Scientist: The target is a DUF5133 domain-containing protein from Streptomyces: MLIPHPAILRGLVEEYEALMAHKGDGPDAGRRRELRVQDLAYTLCVSTGTREVEKALARARDLLTAAREPAGVA

The starting nanobody, numbered sequentially along its chain, is: QVQLQESGGGLVQAGGSLRLSCAASGSLSDFFEMGWYRQAPGKLRELVAAITSGGSPNYADSVKGRFTISRDNAKNTVYLQMNSLKAEDTAVYYCNAKSFRDFLIYDYWGQGTQVTVSS

The two are predicted to dock like this:
Amino acid sequence: MLIPHPAILRGLVEEYEALMAHKGDGPDAGRRRELRVQDLAYTLCVSTGTREVEKALARARDLLTAAREPAGVA
Amino acid sequence: QVQLQESGGGLVQAGGSLRLSCAASGSLSDFFEMGWYRQAPGKLRELVAAITSGGSPNYADSVKGRFTISRDNAKNTVYLQMNSLKAEDTAVYYCNAKSFRDFLIYDYWGQGTQVTVSS
Repeated sequence: MLIPHPAILRGLVEEYEALMAHKGDGPDAGRRRELRVQDLAYTLCVSTGTREVEKALARARDLLTAAREPAGVA
Repeated sequence: QVQLQESGGGLVQAGGSLRLSCAASGSLSDFFEMGWYRQAPGKLRELVAAITSGGSPNYADSVKGRFTISRDNAKNTVYLQMNSLKAEDTAVYYCNAKSFRDFLIYDYWGQGTQVTVSS
């Protein structure tokens, strides 16, 4: 299993969380939100080696906590 | 198989309050979002409120300030506290839960509970 770069993983978690906080406007907003949830959840699951988005998020947060920021070196 | 069981609906006077509950049972995954939709006769089903597993709620504009959604993740249960009820809130209220499992989104729905607000 490949372990994703922390910056990429952080971006995925942040985008997912922002999407989930968005209420959406108009009759199509819910459908568009659901499609984006599917894409992000898929990517999170693949990136963390999980099959459920809640497990993907938990693992991602653990990996980010365990990893040092690549600042200064990266 | 996931089953959603609503409770707490009924008849209430305008200005009154009700609390809806919905518990999920069966072969469960973690739900990334649970919530409530409603449908009045002749109208499309509409979102009332939803809440993420992390506790971030969102509300339809028509219920903001009057309704409060909450959830207990350990029990896979979502609640809707409905205050200051109006006749326009009369509808069948459906519980919804969403999971992402094995690379697909699954939507689960309850059978609905009637809320009737009389003057």

Colleague: Every structure and effect here comes from computational prediction, not measurement.

Scientist: The first round changes the binder's CDR3 with Lys98Tyr/Phe100Tyr/Asp102Glu/Leu104Thr. On the target, Phe100 packs against Gln38, Ala41, Tyr42, Cys45 and Val53, Asp102 forms a salt bridge with Arg51, and Lys98 and Leu104 graze Glu34 and Gln38, respectively. Should this bind worse?

Colleague: Yes, it is predicted to bind worse, so the start remains the working design. No reliable pose emerges, and no single change can be blamed.

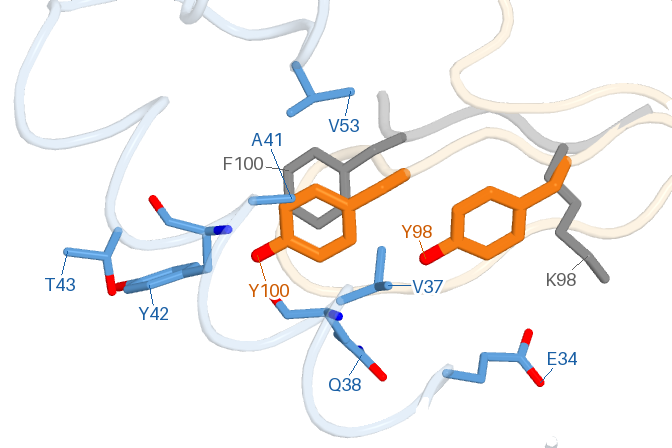
Phe100Tyr and Lys98Tyr laid onto the earlier pose near target Glu34, Gln38, Tyr42 and Val53, with old side chains gray, new ones orange and target residues blue. Dashes in these pictures mark polar contacts in a single prediction; a bond that most other predictions lack is treated as absent in the text.

Scientist: In the binder's CDR2, Ser53 hydrogen-bonds to the target's Glu54. What would you expect from Ser53Tyr?

Colleague: Probably weaker binding, so serine stays. The pose becomes uncertain. Tyrosine also has a hydroxyl, but likely holds it too far out to make the same bond.

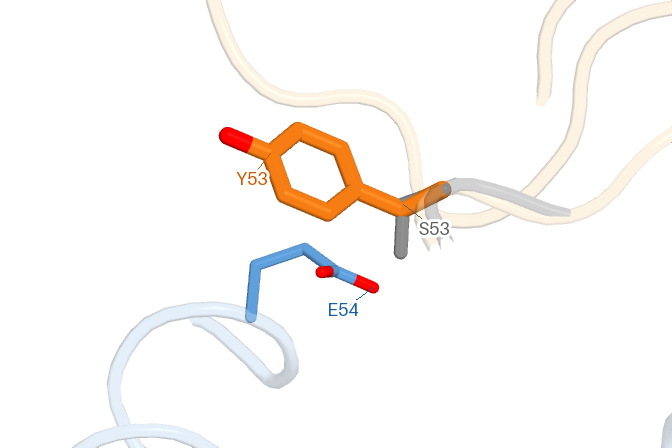
Ser53Tyr laid onto the earlier pose beside target Glu54.

Scientist: Next is Ser29Thr/Thr52Pro/Ser53Gly/Asp102Trp. The old residues respectively brush the target's Glu52, pack against its Met20, bond to its Glu54 and pair with its Arg51. Is binding preserved, improved or reduced?

Colleague: Reduced, the prediction says, so we drop the set. There is no dependable pose. Glycine cannot make serine's side-chain bond, tryptophan cannot form a salt bridge, and proline restricts the backbone, so any of these might contribute.

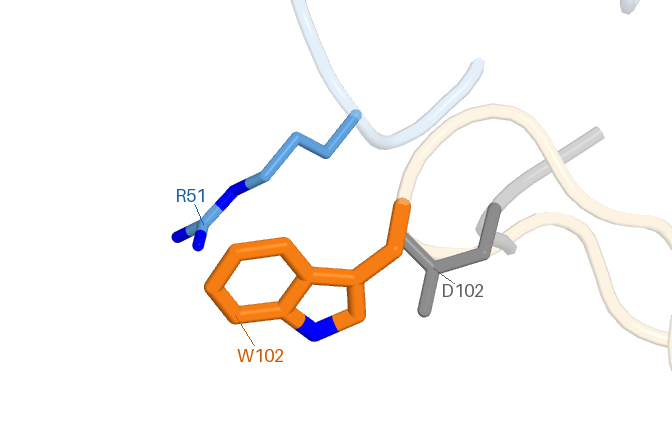
Asp102Trp with target Arg51.

Scientist: Phe31, in the binder's CDR1, hardly touches the target's Glu54. Phe31Leu: keep or toss?

Colleague: Toss; predicted binding worsens. The complex has no clear pose, which so faint a contact doesn't explain.

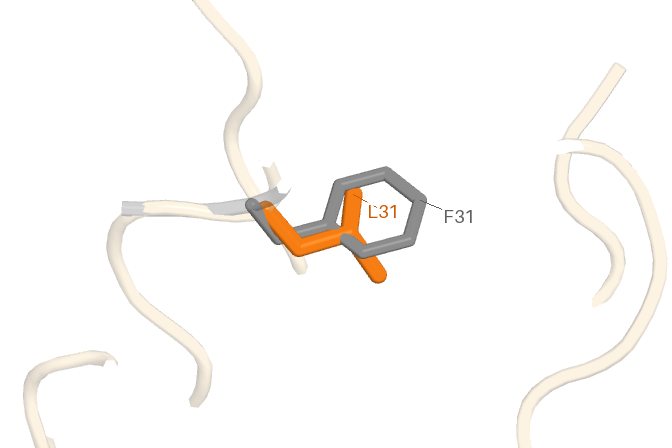
Phe31Leu, with no target residue close enough to draw.

Scientist: Phe31Arg puts a positive charge at that same position by the target's Glu54. Should it bind worse than the working design?

Colleague: Yes, worse in the prediction, and we retain Phe31. Again the pose is unreliable. Since both a smaller hydrophobic residue and a charged one lose ground, the ring may help shape the binder's loop.

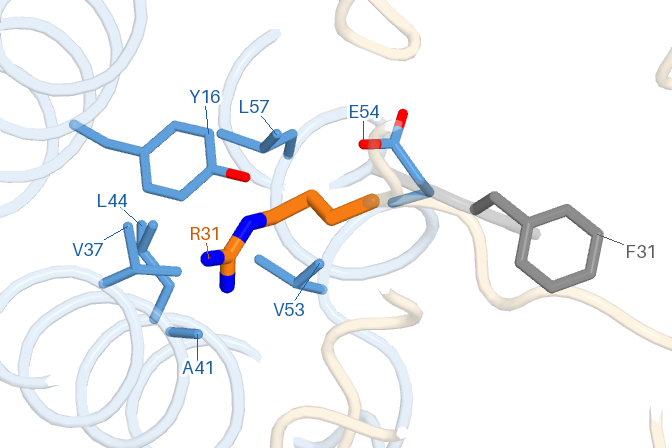
Phe31Arg laid onto the earlier pose near target Tyr16, Val37, Val53 and Glu54.

Scientist: What might Ser29Thr do alone, given that this CDR1 serine only brushes the target's Glu52?

Colleague: Probably nothing: predicted binding is about the same, and the working design stands. Thr29 makes no lasting target contact, so an extra methyl seems tolerable at this edge.

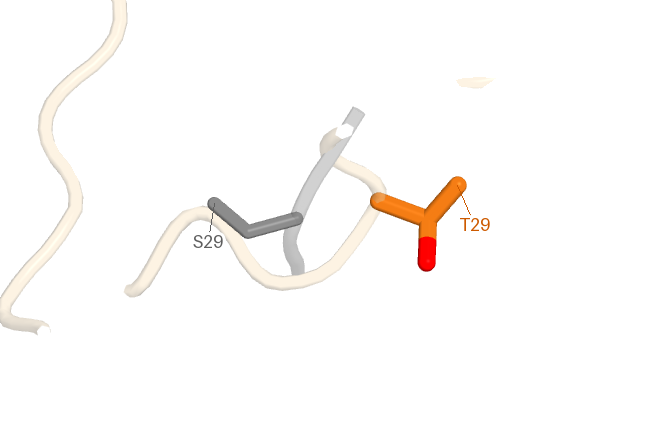
Ser29Thr with the old binder laid onto the new pose and no target residue close enough to draw.

Scientist: And Ser29Phe, replacing that light touch on the target's Glu52? Preserved, improved or reduced?

Colleague: Computed binding is reduced, so Ser29 stays. No trustworthy pose appears. Perhaps this position accepts small polar residues but not a large hydrophobic ring beside an acid.

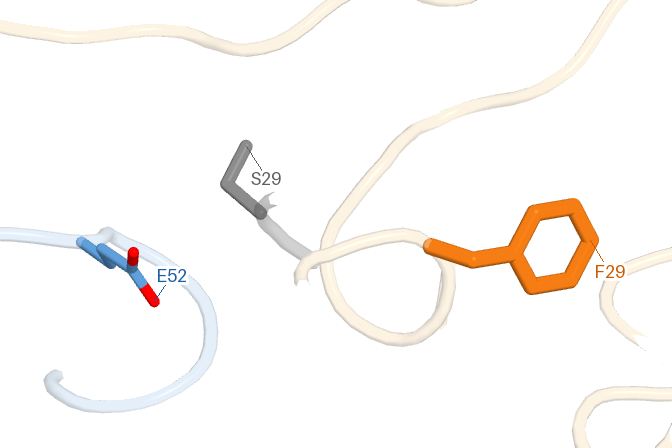
Ser29Phe laid onto the earlier pose beside target Glu52.

Scientist: The binder's Phe32, also in CDR1, rests on the target's Met20, Val37 and Val53. Keep or toss Phe32Tyr?

Colleague: Keep; predicted binding improves, making this the working design. Tyr32 covers the same hydrophobic patch, and the binder's Leu47 now packs against the target's Lys23. The hydroxyl gains no evident bond, so a small shift in seating may be responsible.

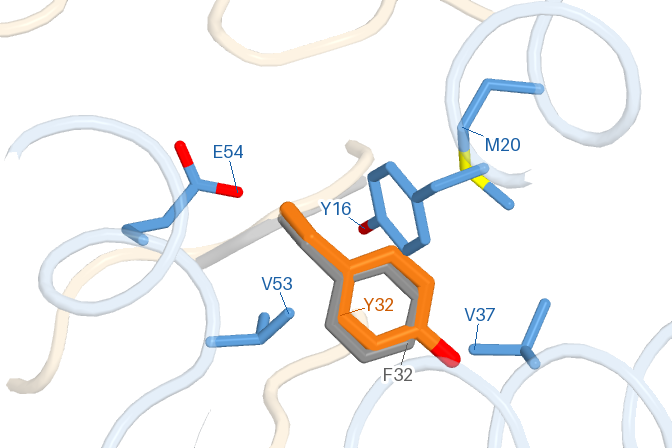
Phe32Tyr among target Tyr16, Met20, Val37, Val53 and Glu54.

Scientist: Should Tyr32Trp, on that same patch of target Met20, Val37 and Val53, bind worse?

Colleague: Yes, far worse by prediction, so Tyr32 remains. The pose is no longer well defined. The site apparently fits a single ring, and tryptophan's fused pair may be too wide.

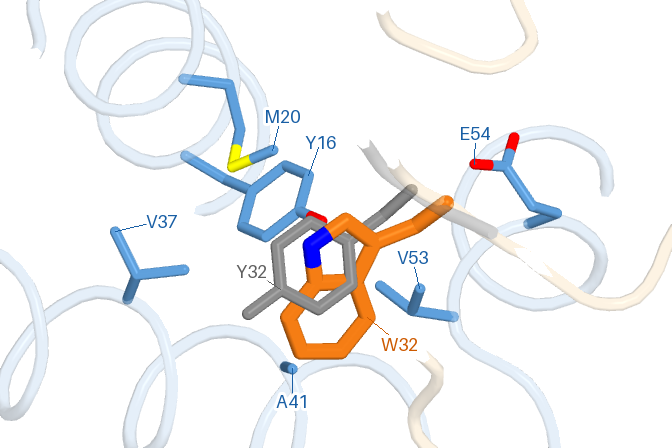
Tyr32Trp among target Tyr16, Met20, Val37, Ala41 and Val53.

Scientist: The binder's Phe100 lies against the target's Gln38, Ala41, Tyr42, Cys45 and Val53, and their backbones bond at Val53. What do you expect from Phe100Tyr alone?

Colleague: It probably strengthens binding, and it joins the working design. Tyr100 keeps those contacts and adds a hydrogen bond to the backbone of the target's Tyr42. That likely anchors the ring, although the binder's Tyr32 loses its packing on target Met20. The first round included this change, which shows how a group can hide a useful member.

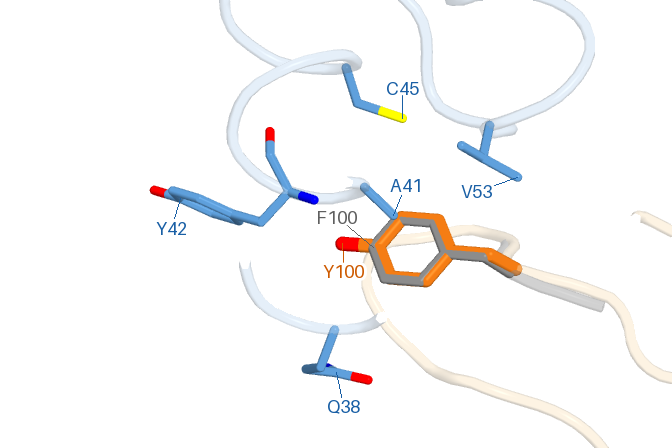
Phe100Tyr among target Gln38, Ala41, Tyr42, Cys45 and Val53.

Scientist: Asp107, in the binder's CDR3, sits near a like charge, the target's Glu34. Does Asp107Phe preserve, improve or reduce binding?

Colleague: It greatly reduces predicted binding, so we leave Asp107. No convincing pose remains. Removing a repulsion would ordinarily help, so the contacts don't account for this. The aspartate may support the loop, or a ring may fit poorly here.

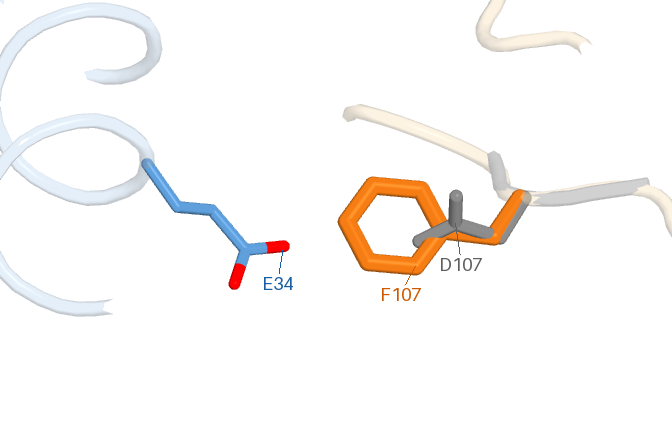
Asp107Phe laid onto the earlier pose beside target Glu34.

Scientist: The binder's Leu104, in the same loop, just grazes the target's Gln38. Leu104Arg: keep or toss?

Colleague: Keep it in the working design; modelled binding improves. Arg104 also only grazes that glutamine, so no new contact explains the gain. A charged side chain may simply suit a probably exposed position.

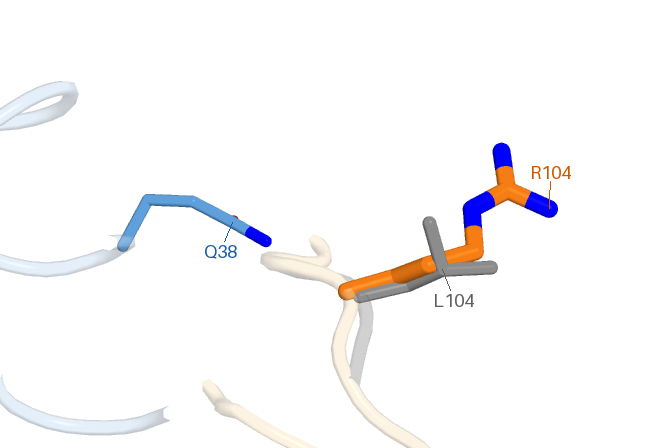
Leu104Arg beside target Gln38.

Scientist: The binder's Tyr100 packs against the target's Gln38, Ala41, Cys45 and Val53 and bonds to its Tyr42 backbone. Should Tyr100Ile bind worse?

Colleague: Yes, the prediction is much worse, and tyrosine stays. The pose becomes uncertain. Isoleucine is hydrophobic, but short and branched, so it probably cannot fill the ring's space, and it lacks the hydroxyl.

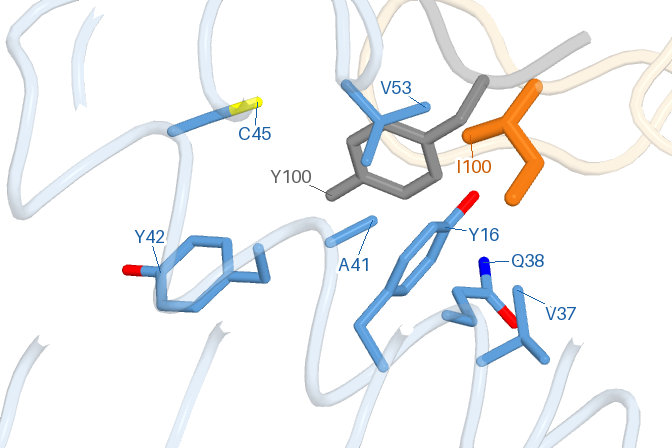
Tyr100Ile among target Gln38, Ala41, Tyr42, Cys45 and Val53.

Scientist: What would you expect from reverting with Tyr100Phe, starting from that same packing and bond to the target's Tyr42?

Colleague: Probably weaker binding, so we hold on to Tyr100. Phenylalanine keeps the packing and the backbone bond with target Val53, but loses the hydrogen bond to Tyr42. This suggests the ring provides the fit and the hydroxyl adds to it.

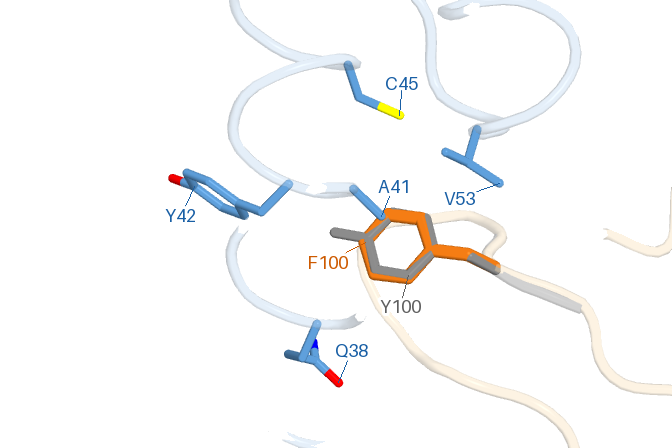
Tyr100Phe among target Gln38, Ala41, Tyr42, Cys45 and Val53.

Scientist: Now take Thr52Ser/Gly54Arg/Pro57Thr/Arg101Lys. In CDR2, Thr52 packs against the target's Met20, while Gly54 and Pro57 have no stable contact. In CDR3, Arg101 lies against the target's Glu52. Preserved, improved or reduced?

Colleague: Improved in the prediction, so all four enter the working design. Ser52 and Lys101 keep their predecessors' contacts, and Thr57 brushes the target's Ala21. Arg54 forms a salt bridge with the target's Glu17 and packs against its Arg61, despite their like charges. That bridge is a plausible contributor, but no variant isolates it.

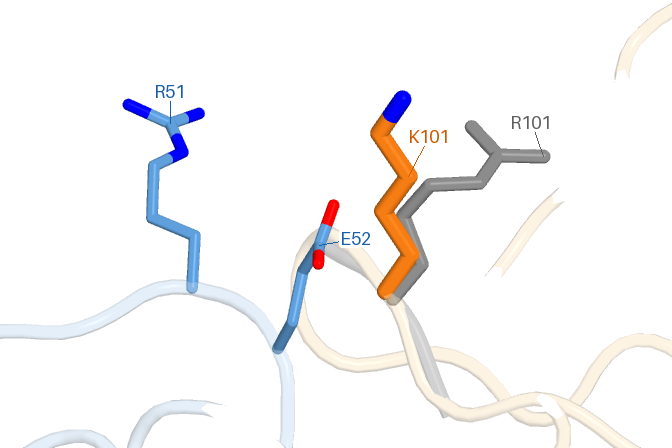
Arg101Lys beside target Arg51 and Glu52.

Scientist: Consider Asp30Glu/Tyr100Lys/Ile105Thr/Asp107Leu. The binder's Asp30 touches target Glu54 near Glu52, and Tyr100 fills the site by target Ala41 and Val53. Ile105 packs against target Glu34, Val37 and Gln38, with Asp107 near that Glu34. Keep or toss?

Colleague: Toss; predicted binding falls sharply. No reliable pose is found. Losing the ring at 100 and the aspartate at 107 echoes earlier setbacks, though the four effects cannot be separated.

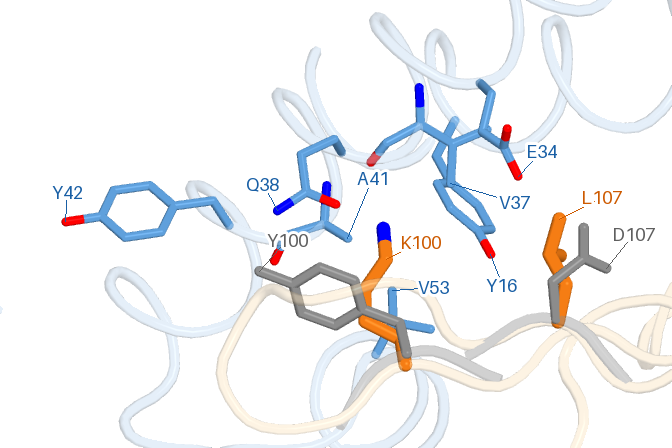
Tyr100Lys and Asp107Leu laid onto the earlier pose near target Glu34, Gln38, Tyr42 and Val53.

Scientist: Which design is best overall?

Colleague: The one carrying Phe32Tyr/Thr52Ser/Gly54Arg/Pro57Thr/Phe100Tyr/Arg101Lys/Leu104Arg. It has a confidently modelled interface and is predicted to bind far better than the start: QVQLQESGGGLVQAGGSLRLSCAASGSLSDFYEMGWYRQAPGKLRELVAAISSRGSTNYADSVKGRFTISRDNAKNTVYLQMNSLKAEDTAVYYCNAKSYKDFRIYDYWGQGTQVTVSS

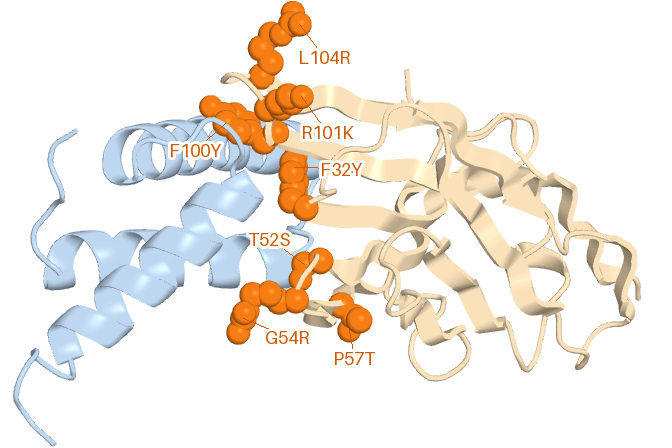
The whole final complex, with the target pale blue, the binder pale orange and side chains that differ from the start as orange spheres.

Scientist: So what does this target want from a binder?

Colleague: The predictions favor two tyrosines on its largely hydrophobic helical surface. Binder Tyr32 covers target Met20, Val37 and Val53, while Tyr100 sits against Ala41, Cys45 and Val53 and bonds to the Tyr42 backbone.

Polar contacts surround them. Binder Ser53 bonds to target Glu54, Asp102 pairs with target Arg51, Arg54 with target Glu17, and Glu33 with target Arg33, although those salt bridges are never tested alone. Arginine is also preferred over leucine at binder position 104.

The predictions argue against tryptophan at binder position 32, losing the ring at 100, and bulky rings at 29 or 53. They also favor retaining Phe31 and Asp107, whose value is not apparent from their target contacts.